The starting design was an 84-residue minibinder that laid its second and third helices against the target, a DUF309 domain-containing protein from Planctomycetaceae. All structures and outcomes described here were computed, and none was measured.

Target sequence: MRPPYTYVPGKKPHPTRDPAGHSYGSPERSCVAPDPLNPGACPAFREGLDLFRAGYYWEAHEAWEAVWNAAGRRGAVADFLKGLIKLAAAGVKVYEGLPEGVRRHATRARELFEETGSELGETPFGLSVSALVSLCDHLVESPPAKPAEPAGQPVALWSLEG

Starting design: MTLEEFVEELRERIRKKIRAIIKGKLSDAKAYDQFEGALDDVEDELYDFAEENGIDAELVYDIFFELEEEMHKEFIKELKERNQ

This is the structural model for those sequences.
């Protein structure tokens, strides 16, 4: 089930800390250690991917953060997941109308995706590293404008190939 | 030490790092690299602090997301003023 809105700081109730938030009182997400060769073994990874593809960027990062912590926050797998988290943060900055923040987060995501290639190969978690790098380059060169839709309405800004 | 006191200590550390970066004669690209490195170090320390103190990682992300935006705005302002 998708949340009724995607969080935009200052524009919507914080999802888990505000009593009016869409996930207030929900149990903490638990996660097993992720396997980049078997993304289906980690439901939180797939949840993050589904949310990202639907334009729920804050919520995608929440799911991927749980996976990132389960990976131990260090190493190539963790670095790739942090890249996805930074890309989701760029999406939140699009909704905030902050193009400098979009560029910053996309730049960091790009670096993380490139750093993993020698260890993780071309398709960690079934996602093309080259396609992710290309998306980041595009975001740096031409950050999207804030969508015309009302704050909190998810907009599918980008496809993730895989 | 409380989470709030630690975050304030980290904020002041980043501000000191920004001042040192700006005072140096680095290219904008090199200055950005050093700024991002400082943020990476602080992020690691904040997650480590939270783990050591039983603080929810979700709260850490919220705090760092706000902190990195604040510090980035300050860095950009200082960088622009240096280049004038």
């Amino acid at each position: 089930m998708r949340p009724p809105y995607t969080y935009v700081p200052g524009k919507k109730p914080h999802p888990t800390r505000d009593p009016a938030g869409h996930s207030y009182g929900s149990p903490e997400r638990s996660c097993v250690a992720p396997d980049p060769l078997n993304p289906g073994a980690c439901p939180a990874f797939r949840e993050g991917l589904d949310l990202f593809r639907a334009g729920y960027y804050w919520e995608a990062h929440e799911a991927w953060e749980a996976v990132w912590n389960a990976a131990g926050r260090r190493g190539a797998v963790a670095d790739f997941l942090k890249g996805l988290i930074k890309l989701a943060a760029a999406g939140v900055k699009v909704y905030e109308g902050l193009p400098e923040g979009v560029r910053r987060h996309a730049t960091r995501a790009r670096e993380l995706f490139e750093e993993t290639g020698s260890e993780l190969g071309e398709t960690p978690f079934g996602l093309s590293v080259s396609a992710l790098v290309s998306l980041c380059d595009h975001l740096v060169e031409s950050p999207p404008a804030k969508p015309a839709e009302p704050a909190g309405q998810p907009v599918a800004l980008w496809s993730l190939e895989g | 030490m409380t989470l709030e006191e630690f975050v304030e200590e980290l904020r002041e550390r980043i501000r000191k790092k920004i001042r040192a970066i700006i005072k140096g004669k680095l290219s904008d690209a090199k200055a950005y690299d050093q700024f991002e490195g400082a943020l990476d170090d602080v992020e690691d320390e904040l997650y480590d602090f939270a783990e050591e103190n039983g603080i929810d990682a979700e709260l850490v992300y919220d705090i760092f997301f706000e902190l990195e935006e604040e510090m980035h705005k300050e860095f950009i302002k200082e960088l622009k003023e240096r280049n004038q």

Helix 2 faced a basic stretch, where binder E36, D40 and E43 formed salt bridges with target R104, R108 and K82, respectively, and binder D48 and E51 with target R73. Binder Y47 rested against target W68 and R73. On helix 3, Y61 and F65 covered a largely hydrophobic patch around target W58, while binder E68 paired with target K86 and R104, and binder E69 with target K93. Each candidate was made from the template, the best design up to that point.

## Candidate 1

E68Y+E69K was predicted to destabilize the complex severely. The template's glutamates had formed salt bridges with target K86, R104 and K93, and the variant could not be placed reliably. Putting a neutral ring and a positive charge against that basic patch probably removed attraction and added repulsion.

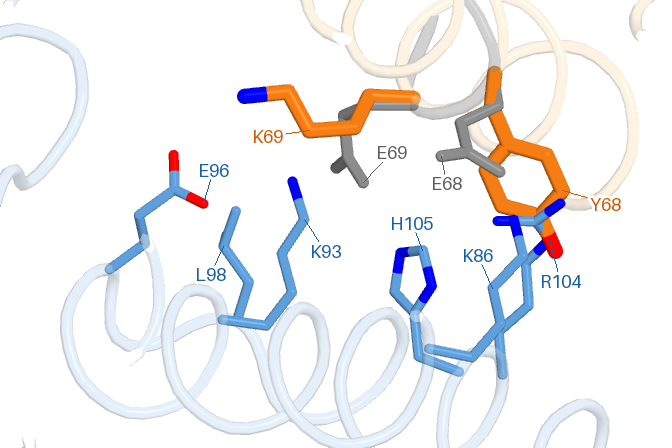
E68Y+E69K overlaid on the template's pose near target K86, K93 and R104, with old side chains gray, new ones orange and target residues blue. Dashes in these pictures mark polar contacts in a single prediction; the text goes by what most predictions agree on, which may be fewer bonds.

## Candidate 2

F35L+D48E+E69A also brought a large predicted destabilization, leaving the binding mode uncertain. Binder F35 had only grazed target R104, and D48E kept the charge facing target R73. Alanine's inability to pair with target K93 was therefore the likeliest cause, though it was not isolated.

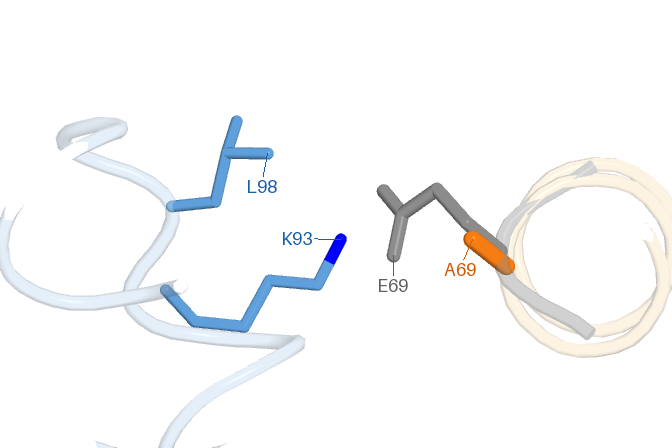
E69A overlaid on the template's pose, beside target K93 and L98.

## Candidate 3

With L39W+A57R+F64Y, the modelled complex was far less stable. Binder W39 lost leucine's light touch on target R104, R57 only brushed target E28 and N69, and Y64 stayed marginal to target K86. The larger side chains gained little, but the contacts did not explain so large a loss.

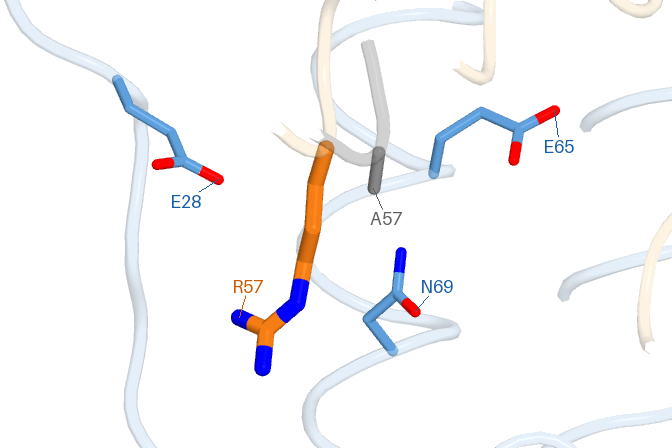
A57R with target E28, E65 and N69.

## Candidate 4

Y47W+D62A+E68R was predicted to destabilize the complex greatly, and the pose changed. Binder W47 still lay against target W68 and R73, but A62 gave up the hydrogen bond to target H14 and the salt bridge to target R17. Binder R68 no longer met target K86 and R104, plausibly through repulsion.

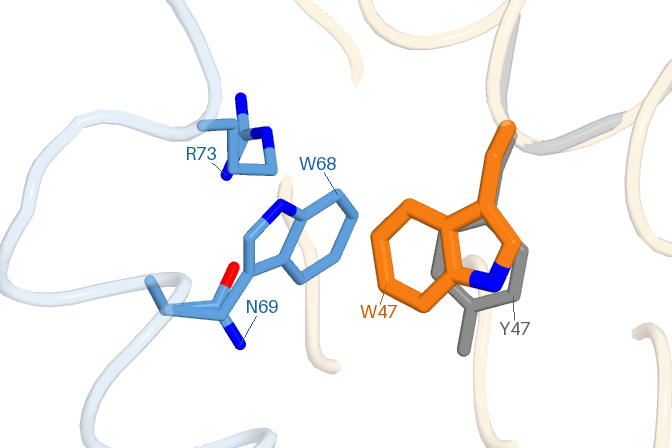
Y47W with target W68, N69 and R73, the old binder overlaid on the new pose.

## Candidate 5

Y47R+D56H+E69Q sharply lowered predicted stability, and no dependable pose emerged. Arginine replaced a ring that had rested on target W68 and R73, probably setting like charges together. The other mutations removed an acid near target E28 and the charge that had paired with target K93.

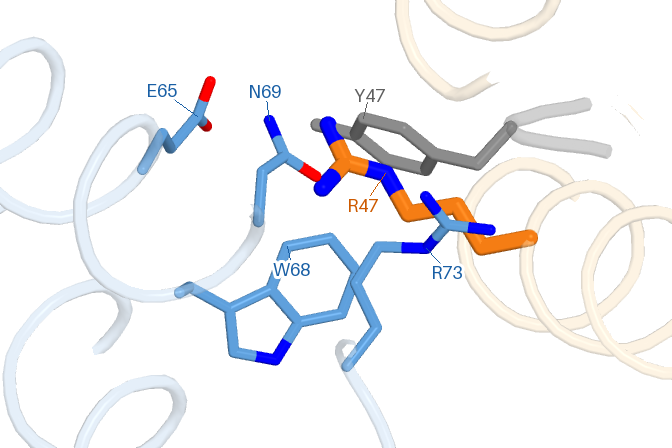
Y47R with target E65, W68 and R73.

## Candidate 6

For E36Q+L39F+E43Y, the prediction was a heavily destabilized complex with no clear arrangement. Binder E36 and E43 had paired with target R104 and K82. Neutralizing them presumably weakened helix 2's charge match, and the added aromatic bulk did not compensate.

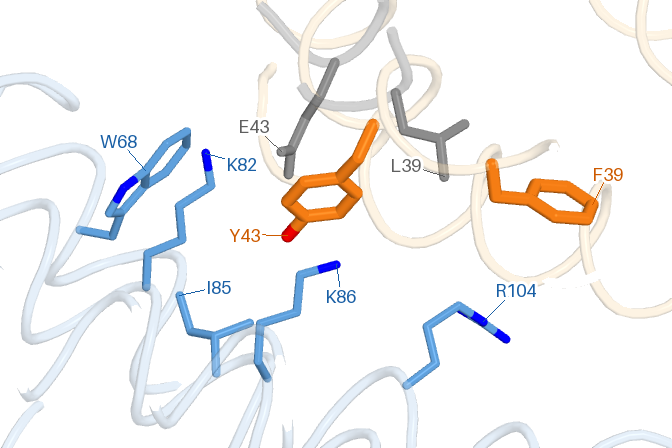
E43Y+L39F with target W68, K82 and R104.

## Candidate 7

D40E+E68R was computed to be strongly destabilizing, and the binder's placement became uncertain. D40E merely lengthened the acid facing target R108, so suspicion fell on E68R, which reversed the charge between target K86 and R104.

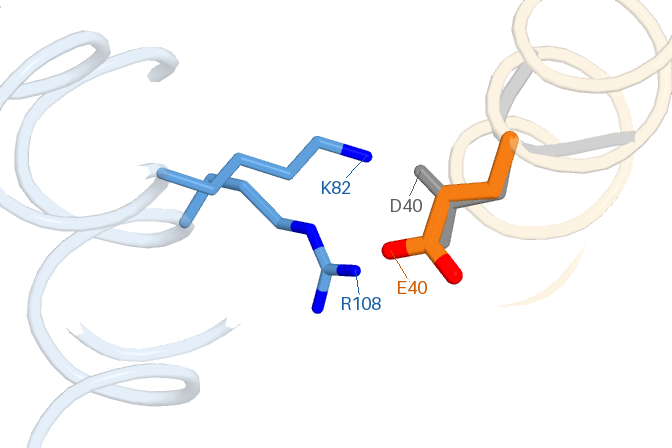
D40E overlaid on the template's pose, beside target K82 and R108.

## Candidate 8

G37R+Y47F+D62H was predicted to stabilize the complex and became the template. Where glycine had made no steady contact, binder R37 formed a salt bridge with target E111, despite lying near target R108. Binder F47 stayed against target W68 and R73 without tyrosine's hydrogen bond to target E65. Binder H62 kept the hydrogen bond to target H14, traded the salt bridge with target R17 for packing, and removed a negative charge near target E62. Any of these could have contributed.

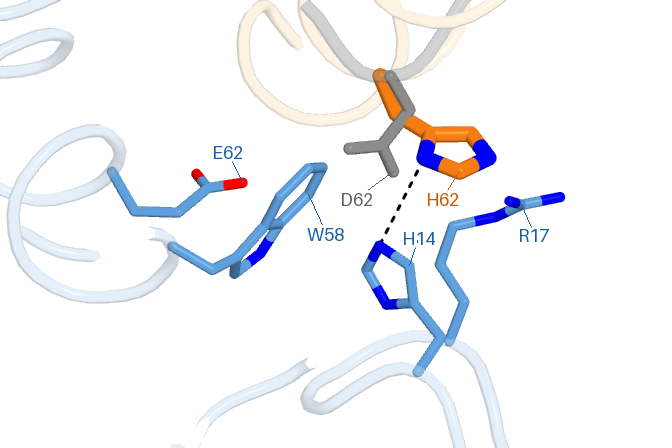
D62H with target H14, R17 and E62.

## Candidate 9

E43N+Y61M+H72Q destabilized the modelled complex substantially. Binder N43 lost the salt bridge to target K82, M61 lost contact with target H61 and I85, and Q72 left target E100. Target K82 switched from binder D40 to D44, but the smaller or more flexible side chains apparently covered the surface less well.

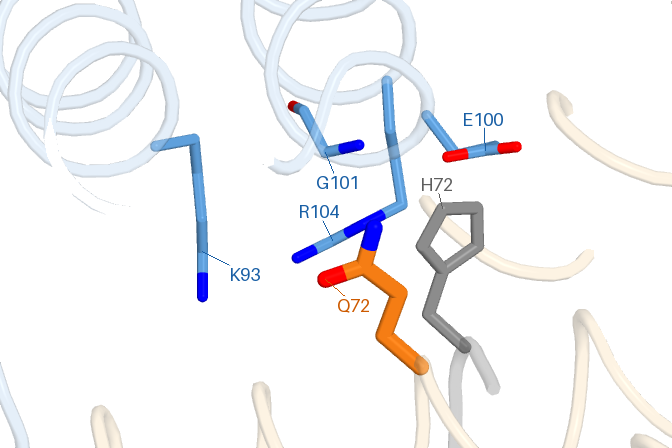
H72Q with target E100, G101 and R104.

## Candidate 10

D44E+E69N caused a steep fall in predicted stability. The longer binder E44 gained a salt bridge to target R74, while N69 held target K93 with a hydrogen bond in place of a salt bridge. This suggested that charge at binder position 69 mattered more than the new pairing.

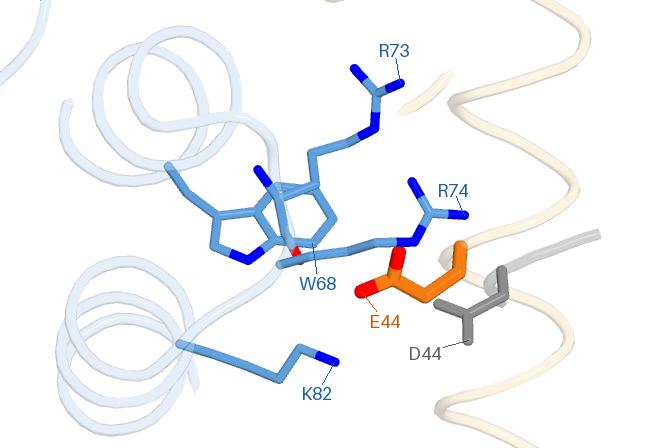
D44E with target R73, R74 and K82.

## Candidate 11

E58H+E69K was predicted to destabilize the complex badly, and no pose could be trusted. Histidine removed an acid near target E62, but any relief was probably outweighed by a lysine facing target K93.

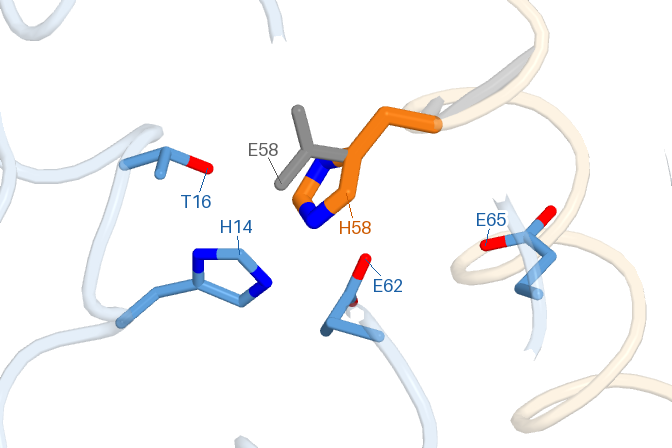
E58H overlaid on the template's pose, near target H14, T16 and E62.

## Candidate 12

After L39M+E51K+F65V, the computed complex was much less stable and poorly defined. Binder F65 had nestled among target W58, A89, V92 and K93, a space valine was probably too small to fill. E51K also reversed a charge paired with target R73.

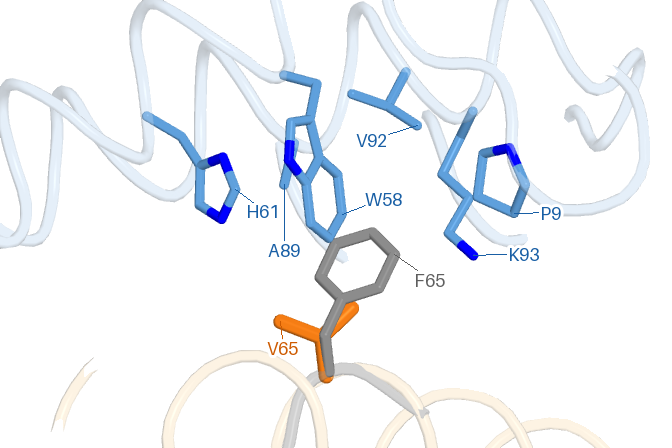
F65V overlaid on the template's pose, among target W58, A89, V92 and K93.

## Candidate 13

E58M+F65I likewise produced a major predicted destabilization. Binder M58 lay against target E62 without the former like charge, but I65 retained only target W58 of phenylalanine's partners. Binder H62 and H72 lost contacts too, consistent with the ring helping to seat helix 3.

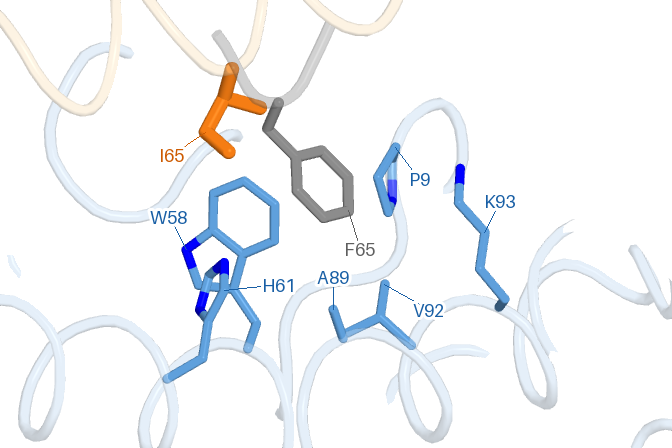
F65I with target W58, A89, V92 and K93.

## Candidate 14

D56S+E58R stabilized the predicted complex and was carried forward as the template. The old acids had sat near target E28 and E62. Now binder S56 hydrogen-bonded to target E28, while R58 lay along target T16 and E28, hydrogen-bonding to target S26 and, through its own backbone, to E28. Together the mutations seemed to replace repulsion with a polar grip on this loop.

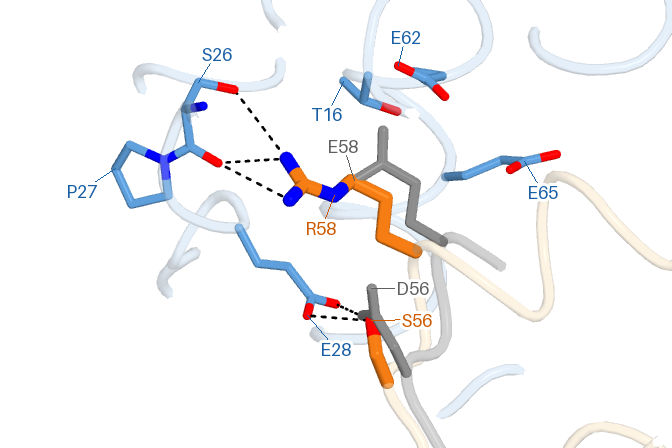
D56S+E58R with target T16, S26, E28 and E62.

## Candidate 15

Y32M+E66D+I76E was predicted to destabilize the complex considerably. Binder M32 lost tyrosine's contact with target R104, and position 66 stayed unengaged. Binder E76 paired with target R104 where isoleucine had touched target E100, while binder E36 and R37 lost their salt bridges to target R104 and E111. The new acid may have drawn the arginine away from helix 2.

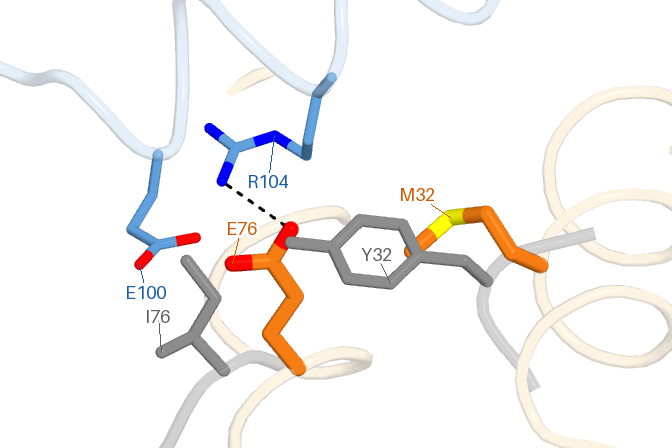
I76E+Y32M with target E100 and R104.

## Candidate 16

R58T+F64D+E66R left the modelled complex far less stable. Binder T58 kept only the backbone hydrogen bond to target E28, and neither D64 nor R66 engaged the target steadily. Losing arginine's reach was a plausible cause, as was replacing the hydrophobic F64 with an acid.

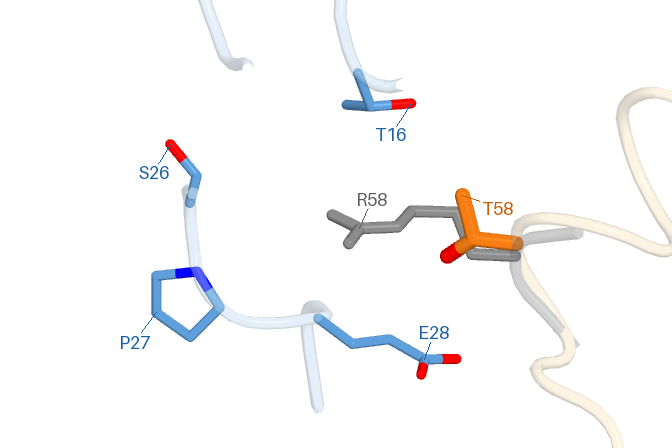
R58T with target T16, S26, P27 and E28.

## Candidate 17

D48L+L59Q+E66W left predicted stability essentially unchanged and was not adopted. Binder L48 lost the salt bridges to target R73 and R74, Q59 lost a faint contact with target R17, and W66 settled against target P9. Either the new packing offset the losses, or those contacts contributed little.

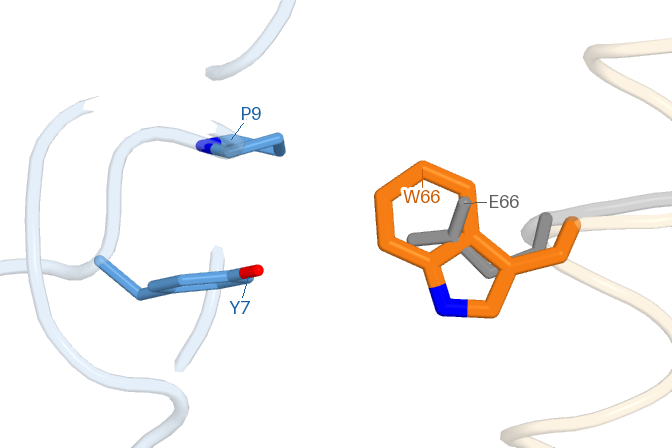
E66W with target Y7 and P9.

## The resulting design

The best design was candidate 14, which carried G37R+Y47F+D56S+E58R+D62H. It was predicted to form a far more stable complex than the starting design, with a confidently modelled interface.

Final design: MTLEEFVEELRERIRKKIRAIIKGKLSDAKAYDQFERALDDVEDELFDFAEENGISARLVYHIFFELEEEMHKEFIKELKERNQ

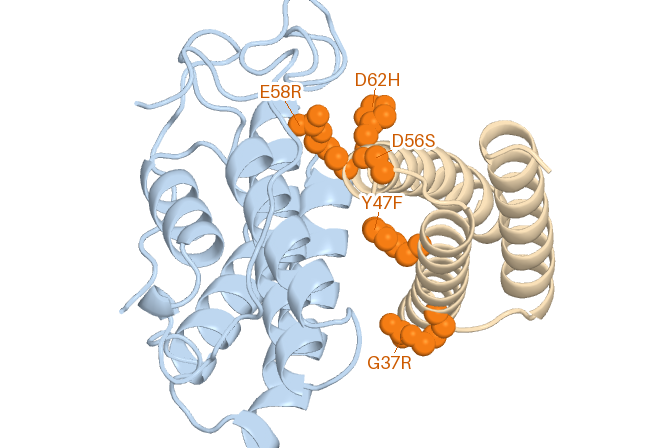
The whole final complex, with the target pale blue, the binder pale orange and side chains that differ from the start as orange spheres.

Because mutations always came in groups, the preferences at single positions remained inferences. The predictions favored acids at binder positions 36, 40, 43, 51, 68 and 69, facing the target's lysines and arginines, with the most repeated evidence at 68 and 69. They also favored aromatic rings: binder F47 against target W68, Y61 against target E65, and F65 against target W58. Binder Y32, H72 and I76 supplied packing around target E100 and R104.

Near the target's acids, the preference turned to neutral polar or basic side chains, namely binder S56, R58 and H62 around target E28 and E62, and binder R37 beside target E111. Binder positions 48, 59 and 66 tolerated a joint change. The predictions argued against neutralizing or reversing binder E68 and E69, shrinking F65 or R58, and giving up established contacts to gain a salt bridge elsewhere.